# Designing a minibinder against CzrA

The target is the bacterial HTH-type transcriptional repressor CzrA.

Target sequence: MFRYFNVMNPKITNNKEPLELLGDDALVLASECLRVMGHPTRIRIVEVLLQGEFTVGEVARICRLPAHQTTGHLRLMKNAGLLNSKRSGRSVYYSISDPRLPGLINCIRTNCQCNKQNQEI

Starting binder sequence: NEDDEGSSAARAQREFLAGLIFIARHKFLRALRNGASFEEAREKALRMFAKLAKLNGASEKDFEKAYRKLKRELEKAYRRWKAAQ

Predicted starting complex, target first:
């Protein structure tokens, strides 16, 4: 009787590890990232920027967008902390700065492409 | 007249690939100026080109043609860059 109780106690302690919740500041930051990424144009822009740093004109050309619209998206994403910009010569280059974006995009790409044998019940 | 999109789409795709070659060449030269080796700069430019061309739906035939052209352009750009050093 007493031995079985001790065995059960060790197993119970093994279930504690995954329960730490995000702090409030982390929740706000995560929510803002998801809100900004909730736009098909901005998802495509991140897909492009995963391949390197690009100017507004290069992003606009690759994404087939008007330059003024592209500028608006890039500024919004930079202001949200998702992108950095850096001057190099006469040009300003944008790049990914948020370490969460590569994983987020990979998750999106995986889910949009693997539908046939997904869930089974 | 409305069914001319196939020809117009094919031309638009070739123009996109030409522009992407130009961007890739510029990226290659920028990497060299920043101290990358030829192989590092070439690999990055080719990988970037391939991924963005496929993302935009390039046909295999158009992709192969543009990829070969890009390789030649990078070799040419490298020789000119070296000569200017």
């Amino acid at each position: 009787m007493f031995r079985y109780f001790n065995v059960m106690n060790p197993k119970i302690t093994n279930n504690k590890e995954p329960l730490e919740l995000l702090g409030d500041d982390a929740l706000v930051l995560a929510s803002e990232c998801l809100r900004v990424m909730g736009h098909p144009t901005r998802i495509r822009i991140v897909e492009v920027l995963l391949q390197g740093e690009f100017t507004v004109g290069e992003v606009a050309r690759i994404c087939r967008l008007p330059a003024h619209q592209t500028t608006g998206h890039l500024r919004l994403m930079k202001n949200a902390g998702l992108l950095n910009s850096k001057r190099s010569g006469r040009s300003v280059y944008y790049s990914i700065s948020d370490p969460r974006l590569p994983g987020l995009i990979n998750c999106i790409r995986t889910n949009c492409q693997c539908n046939k044998q997904n869930q089974e019940i | 007249n409305e069914d001319d999109e196939g020809s117009s789409a094919a031309r638009a795709q070739r123009e996109f690939l030409a522009g992407l070659i130009f961007i890739a060449r510029h990226k290659f030269l920028r990497a060299l100026r920043n101290g990358a080796s030829f192989e590092e700069a070439r690999e990055k430019a080719l990988r970037m080109f391939a991924k963005l061309a496929k993302l935009n739906g390039a046909s295999e035939k158009d992709f192969e043609k543009a990829y070969r052209k890009l390789k030649r352009e990078l070799e040419k750009a490298y020789r000119r860059w070296k000569a200017a050093q």

All structures and outcomes here come from computation, and none has been measured in an experiment.

## The edge near target E53 and Y93

The binder's H26, on helix 2, only grazes target E58 and Y93. If you try H26N, what outcome for predicted binding do you anticipate?

Prediction: Essentially no change. N26 has no stable contact with the target, which suggests that the histidine's light touch contributes little in this setting. The starting binder remains the best design so far.

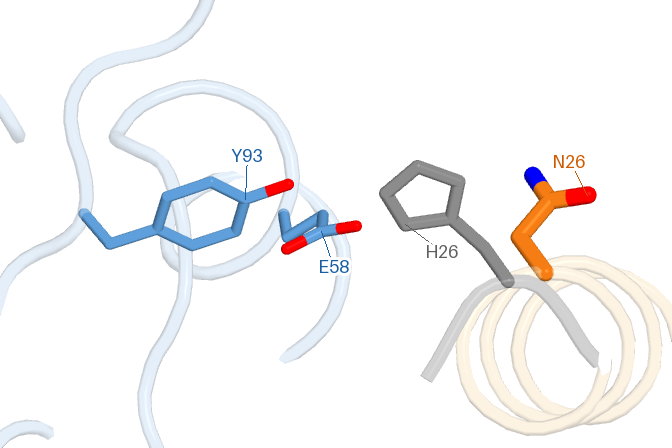
Binder swap H26N beside target E58 and Y93, with the old side chain in gray, the new one in orange and the target's residues in blue. These views use one predicted model apiece and draw its polar contacts as dashes; some don't hold up in repeat predictions, and the text doesn't count them.

Binder K27 forms a salt bridge with target E58, hydrogen-bonds to the backbone of E53 and rests against F54. How would you describe the change in predicted affinity from K27S?

Prediction: Predicted affinity rises, and K27S is carried forward. S27 makes no lasting target contact. Binder F16 also loses target R64, and binder L55 loses target E47, so the contacts do not explain the gain.

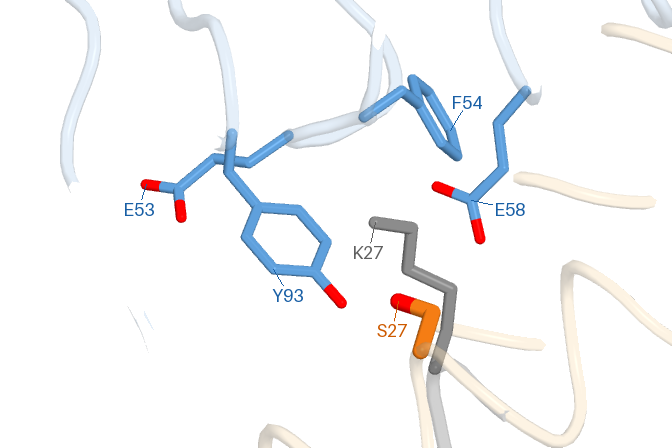
Binder swap K27S with target E53, F54, E58 and Y93.

Binder R30 pairs its charge with target E53 and lies against Y93, while binder M48, on helix 3, meets target Q51 and F54. Is the effect of R30I+M48F on predicted affinity positive, negative or null?

Prediction: Strongly negative. The candidate cannot be placed reliably on the target. Isoleucine cannot form a salt bridge, and a rigid ring may not fit where methionine does, but either swap could be responsible.

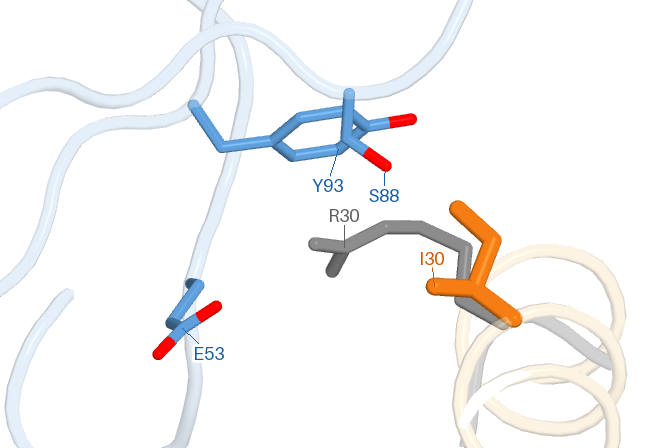
Binder swap R30I, overlaid on the earlier design's pose, with target E53, S88 and Y93.

## The nonpolar center and its flank

In the best design so far, binder L55 on helix 3 leans on target R44. What do you expect L55H to do to modelled binding?

Prediction: A large decline. H55 stays against R44 and adds a hydrogen bond to it, and binder F16 regains target R64. These added contacts do not account for the loss, though the site may prefer an aliphatic chain to a polar ring.

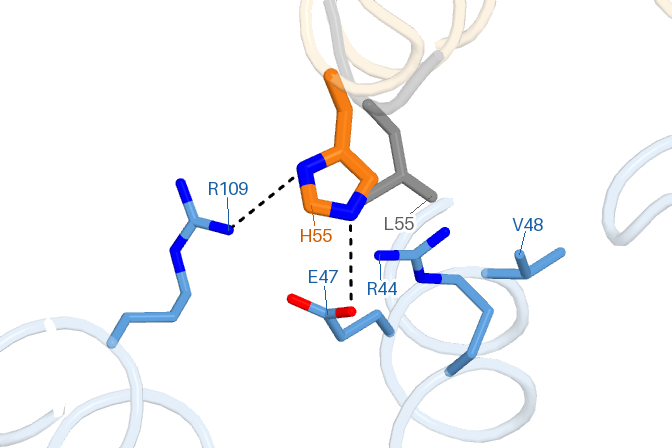
Binder swap L55H among target R44, E47, V48 and R109.

Binder I23, on helix 2, nestles against target F54, E58 and I62. What change in predicted affinity results from I23A?

Prediction: Predicted affinity falls sharply. No dependable bound arrangement emerges. Alanine's methyl group is probably too small to fill the space between helix 2 and the target's nonpolar side chains.

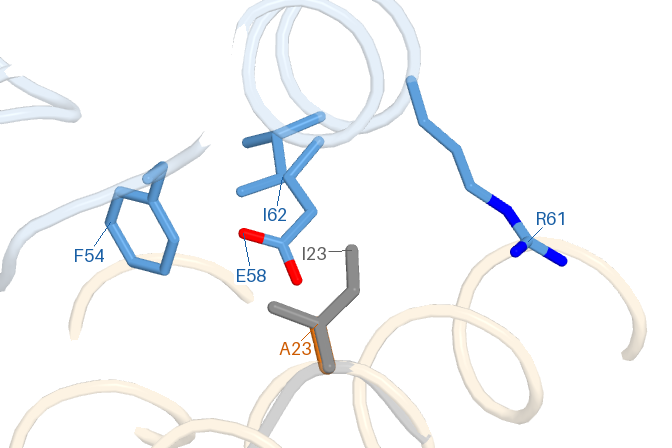
Binder swap I23A, superimposed on the earlier design's pose, with target F54, E58, R61 and I62.

From helix 3, binder L52 presses against target V48, Q51 and I62. Does L52V have a positive, negative or null effect on computed affinity?

Prediction: Negative, by a wide margin. The binder's position on the target becomes uncertain. Valine is still nonpolar, but it is shorter and branches closer to the backbone, so it likely cannot reach the surface that leucine covers.

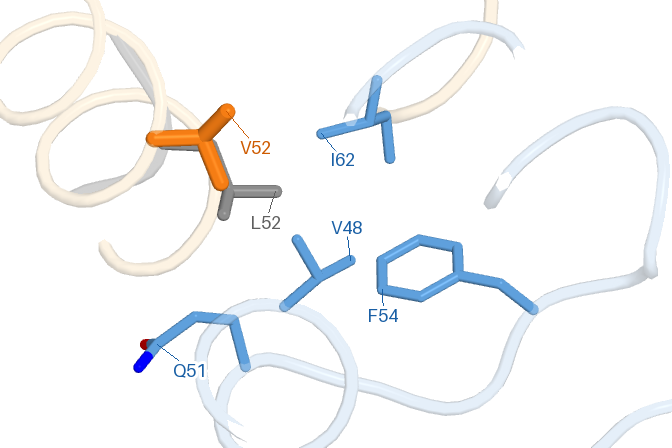
Binder swap L52V, set onto the earlier design's pose, with target V48, Q51, F54 and I62.

Consider binder I23 again, seated on target F54, E58 and I62. If you try I23T, what happens to predicted binding?

Prediction: A decline. T23 holds on to F54 and E58 but loses I62. Threonine branches at the beta carbon as isoleucine does, which may be why it fares better than alanine, yet it offers less reach and less nonpolar surface than the original.

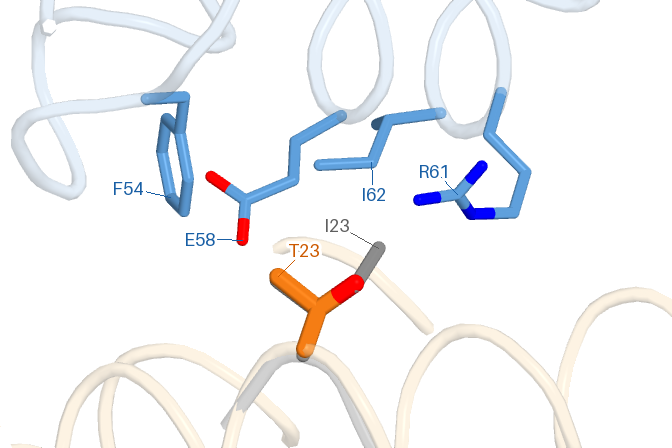
Binder swap I23T facing target F54, E58, R61 and I62.

Another candidate replaces binder I23 with its isomer, leucine, opposite the same target residues, F54, E58 and I62. How does predicted affinity respond to I23L?

Prediction: It falls steeply. The modelled complex is too uncertain to assign contacts. Taken with alanine and threonine, this suggests that beta-branched shape matters here and that hydrophobic bulk alone is not enough.

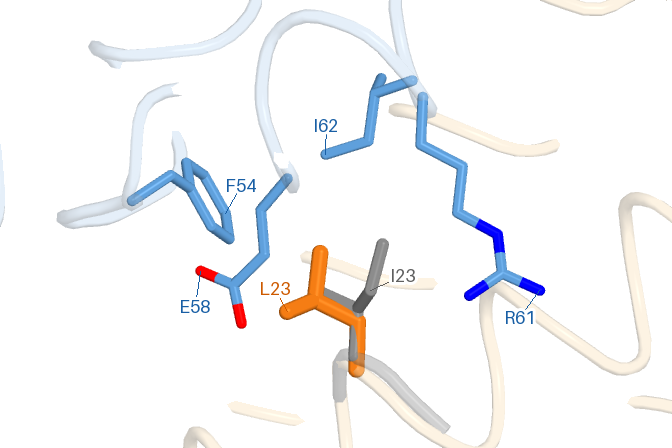
Binder swap I23L, overlaid on the earlier design's pose, with target F54, E58, R61 and I62.

## Helix 3 beside target Q51

Binder K51 lies along the target's Q51. Is the effect of K51E on predicted affinity positive, negative or null?

Prediction: Strongly negative. E51 still touches Q51 and gains a salt bridge with target R109, while binder L55 picks up target E47. The contacts leave the drop unexplained. One possibility is that a negative charge is poorly tolerated on a surface that already carries several glutamates.

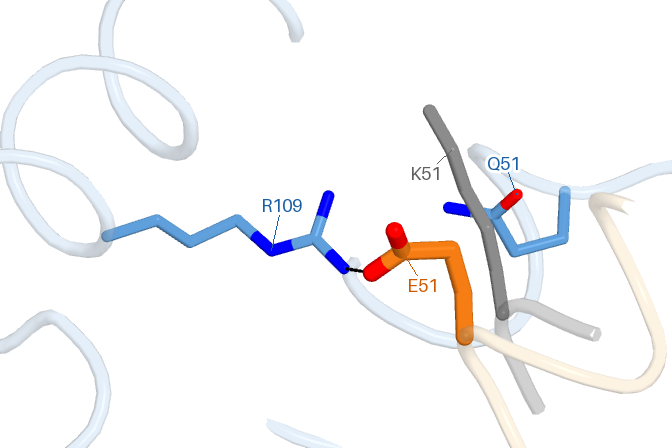
Binder swap K51E with target Q51 and R109.

Binder G19 just brushes target R61, and binder L55 rests on target R44. What outcome for modelled binding do you anticipate from G19E+L55W?

Prediction: A large decline. E19 forms a salt bridge with R61, and W55 leaves R44 for target E47, Q51 and R109. A poorly accommodated ring would agree with the L55H result, but the two swaps' effects cannot be separated.

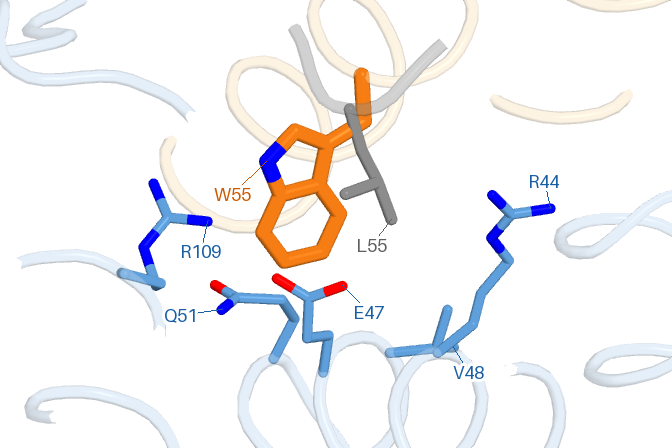
Binder swap L55W among target R44, E47, V48, Q51 and R109.

The best design so far still has K51 against target Q51. How would you describe the change in predicted affinity from K51N?

Prediction: Predicted affinity rises, and K51N is kept alongside K27S. N51 stays against Q51 and adds a hydrogen bond to it. A neutral amide can both donate and accept hydrogen bonds, so it plausibly suits this glutamine better than either lysine or glutamate.

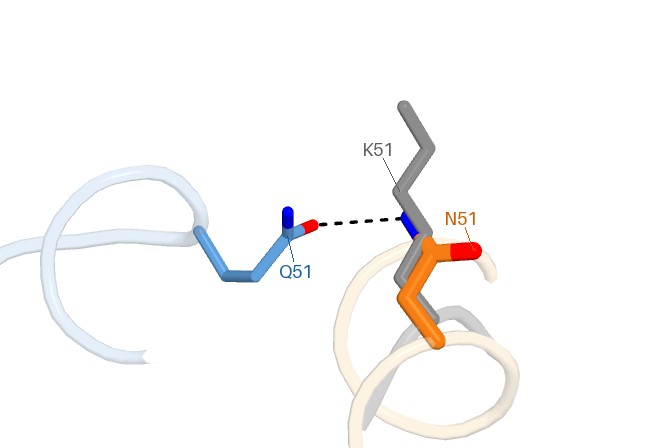
Binder swap K51N next to target Q51.

## The patch around target I62 and R64

The ring of binder F16, on helix 2, sits on target I62. Is F16D positive, negative or null for computed affinity?

Prediction: Negative. D16 makes a salt bridge with target R64 but gives up I62. A charge pair competing with water probably does not repay the lost nonpolar packing.

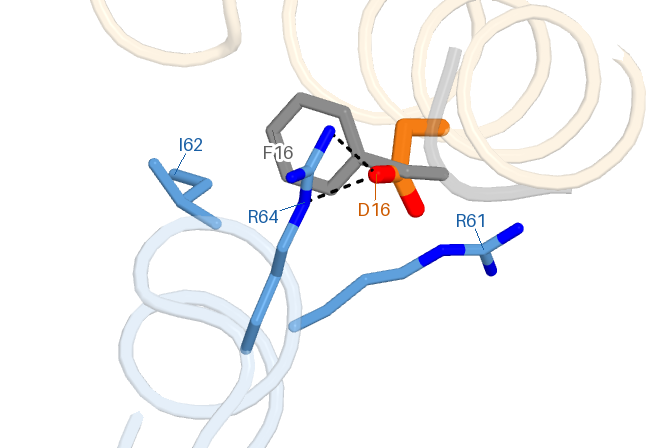
Binder swap F16D with target R61, I62 and R64.

Binder A12, a turn earlier on helix 2, has no regular partner on the target. If you try A12Q, what do you expect for predicted binding?

Prediction: Essentially no change, and the swap is not kept. Q12 only skims target R64, so this position seems too peripheral for a glutamine to add much.

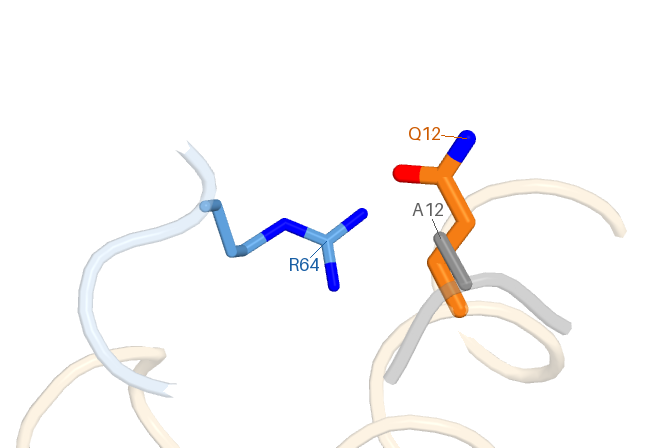
Binder swap A12Q near target R64.

Binder F16 contacts target I62, and binder I23 now contacts target F54, E58, R61 and I62. What change in predicted affinity results from F16I+I23R?

Prediction: Predicted affinity falls sharply. The candidate has no trustworthy placement on the target. A long, charged arginine would be expected to disrupt the close fit at position 23, although F16I may share the responsibility.

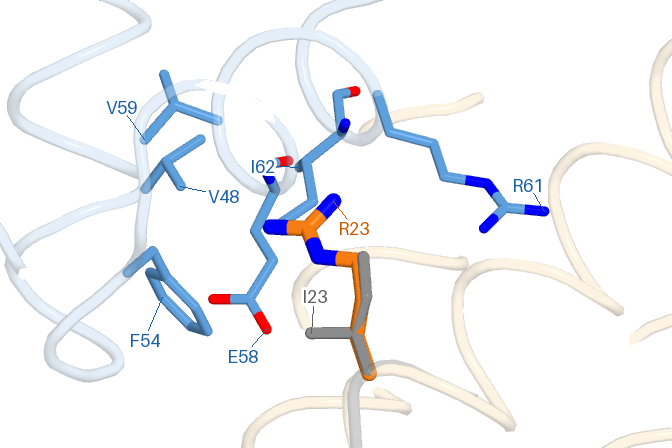
Binder swap I23R, superimposed on the earlier design's pose, with target V48, F54, E58, V59, R61 and I62.

F16L exchanges the binder's aromatic contact with target I62 for an aliphatic side chain. Is its effect on modelled affinity positive, negative or null?

Prediction: Negative. L16 makes only glancing contact with target R61, I62 and R64. Leucine appears to lack the reach and broad face that let phenylalanine cover I62.

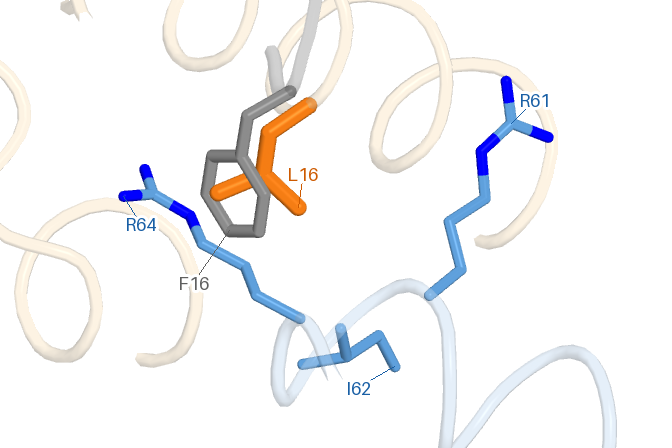
Binder swap F16L opposite target R61, I62 and R64.

While binder F16 rests on target I62, binder F22 has no settled contact across the interface. What outcome for predicted binding do you anticipate from F16I+F22L?

Prediction: A decline. I16 lies against target R64 instead of I62, and L22 remains unengaged. Weakened packing on I62 would fit the other results at position 16, but a contribution from F22L cannot be excluded.

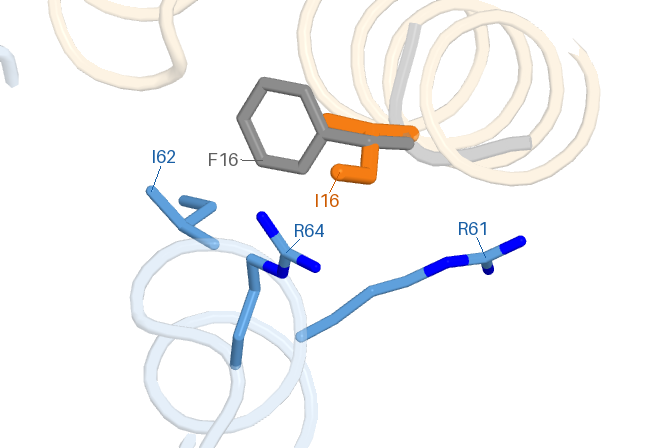
Binder swap F16I beside target R61, I62 and R64.

## The charged rim

In the best design so far, F22 stays clear of the target and H26 hydrogen-bonds to target Y93. How does predicted affinity change with F22D+H26N?

Prediction: It rises, and both swaps are carried forward. D22 lightly touches target R61, while N26 grazes target E58 and lacks the bond to Y93. Replacing an unused nonpolar ring with a negative charge near R61 may help. H26N alone is neutral in the starting binder, but its surroundings differ here, so the credit stays with the pair.

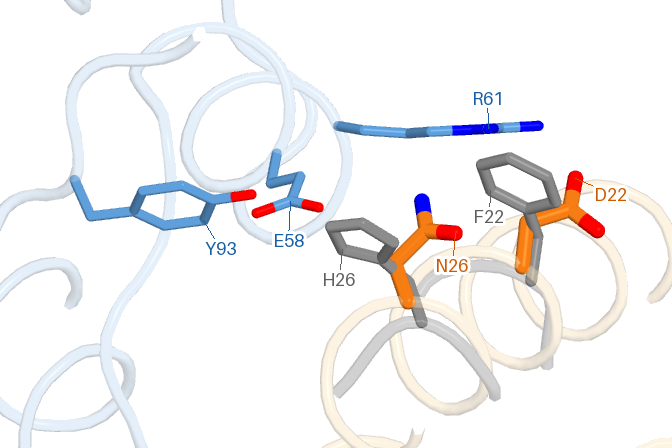
Binder swaps F22D+H26N with target E58, R61 and Y93.

Binder L55 continues to lean on target R44. Does L55M have a positive, negative or null effect on predicted affinity?

Prediction: Roughly null, so leucine stays. M55 makes only faint contact with target E47 and R109. Compared with the ring-bearing candidates, this suggests that a slim nonpolar chain matters more here than any particular contact.

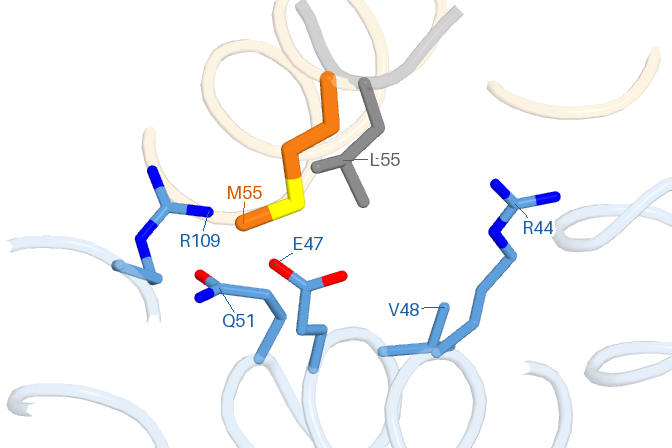
Binder swap L55M among target R44, E47, V48, Q51 and R109.

Binder D22 just reaches target R61, and binder R30 forms a salt bridge with target E53 while lying against Y93. If you try D22E+R30K, what do you expect for modelled binding?

Prediction: A decline. E22 gains a salt bridge with R61, and K30 keeps the one with E53 but loses Y93. Lysine lacks arginine's flat guanidinium group, which may matter against a tyrosine ring, though neither swap is tested alone.

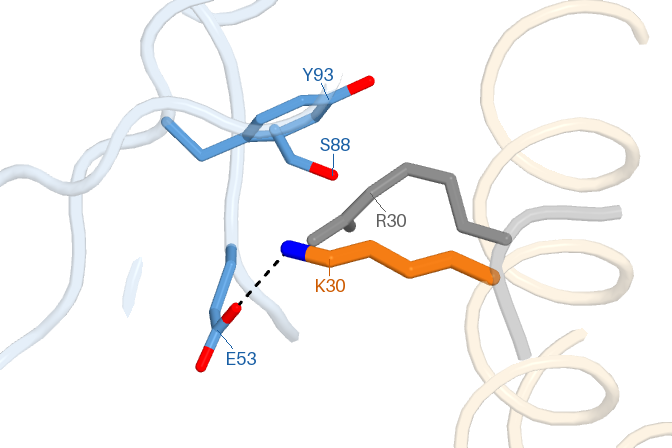
Binder swap R30K with target E53, S88 and Y93.

## The whole interface

The best design overall carries F22D+H26N+K27S+K51N. Its predicted binding is far better than that of the starting binder, and its interface is modelled with confidence.

Final binder sequence: NEDDEGSSAARAQREFLAGLIDIARNSFLRALRNGASFEEAREKALRMFANLAKLNGASEKDFEKAYRKLKRELEKAYRRWKAAQ

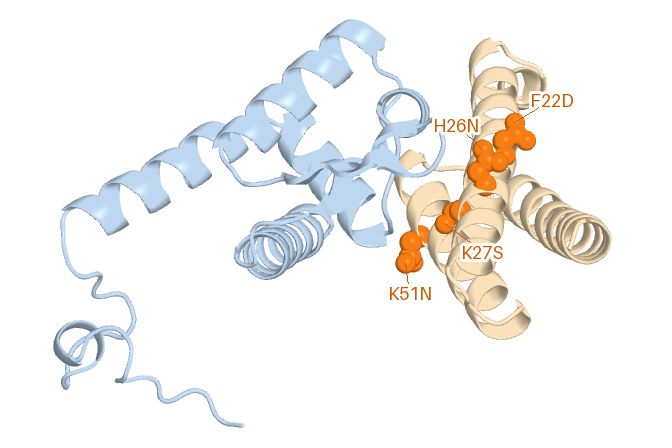
The whole final complex, with the target in pale blue, the binder in pale orange and the side chains that differ from the start as orange spheres.

The predictions favor a closely fitted nonpolar center, with binder F16, I23 and L52 converging on target I62. Position 16 does best with an aromatic ring, position 23 with beta-branched isoleucine, and position 52 with leucine's reach toward target V48 and Q51. Binder M48 covers target Q51 and F54, although its role is not tested separately. Binder position 55, near target R44, accepts leucine or methionine.

Around that center, the predictions favor asparagine at binder position 51 to hydrogen-bond with target Q51, serine over lysine at 27, and aspartate at 22 together with asparagine at 26. The best design also keeps binder R30 against target E53 and Y93, and its Q13 hydrogen-bonds to target R64.

They argue against shrinking or reshaping the central side chains, putting a ring at binder position 55, or placing an acid at 16 or 51. A new salt bridge is not reason enough to keep a swap, since every candidate modelled with an added one is predicted to bind less well than the design it comes from.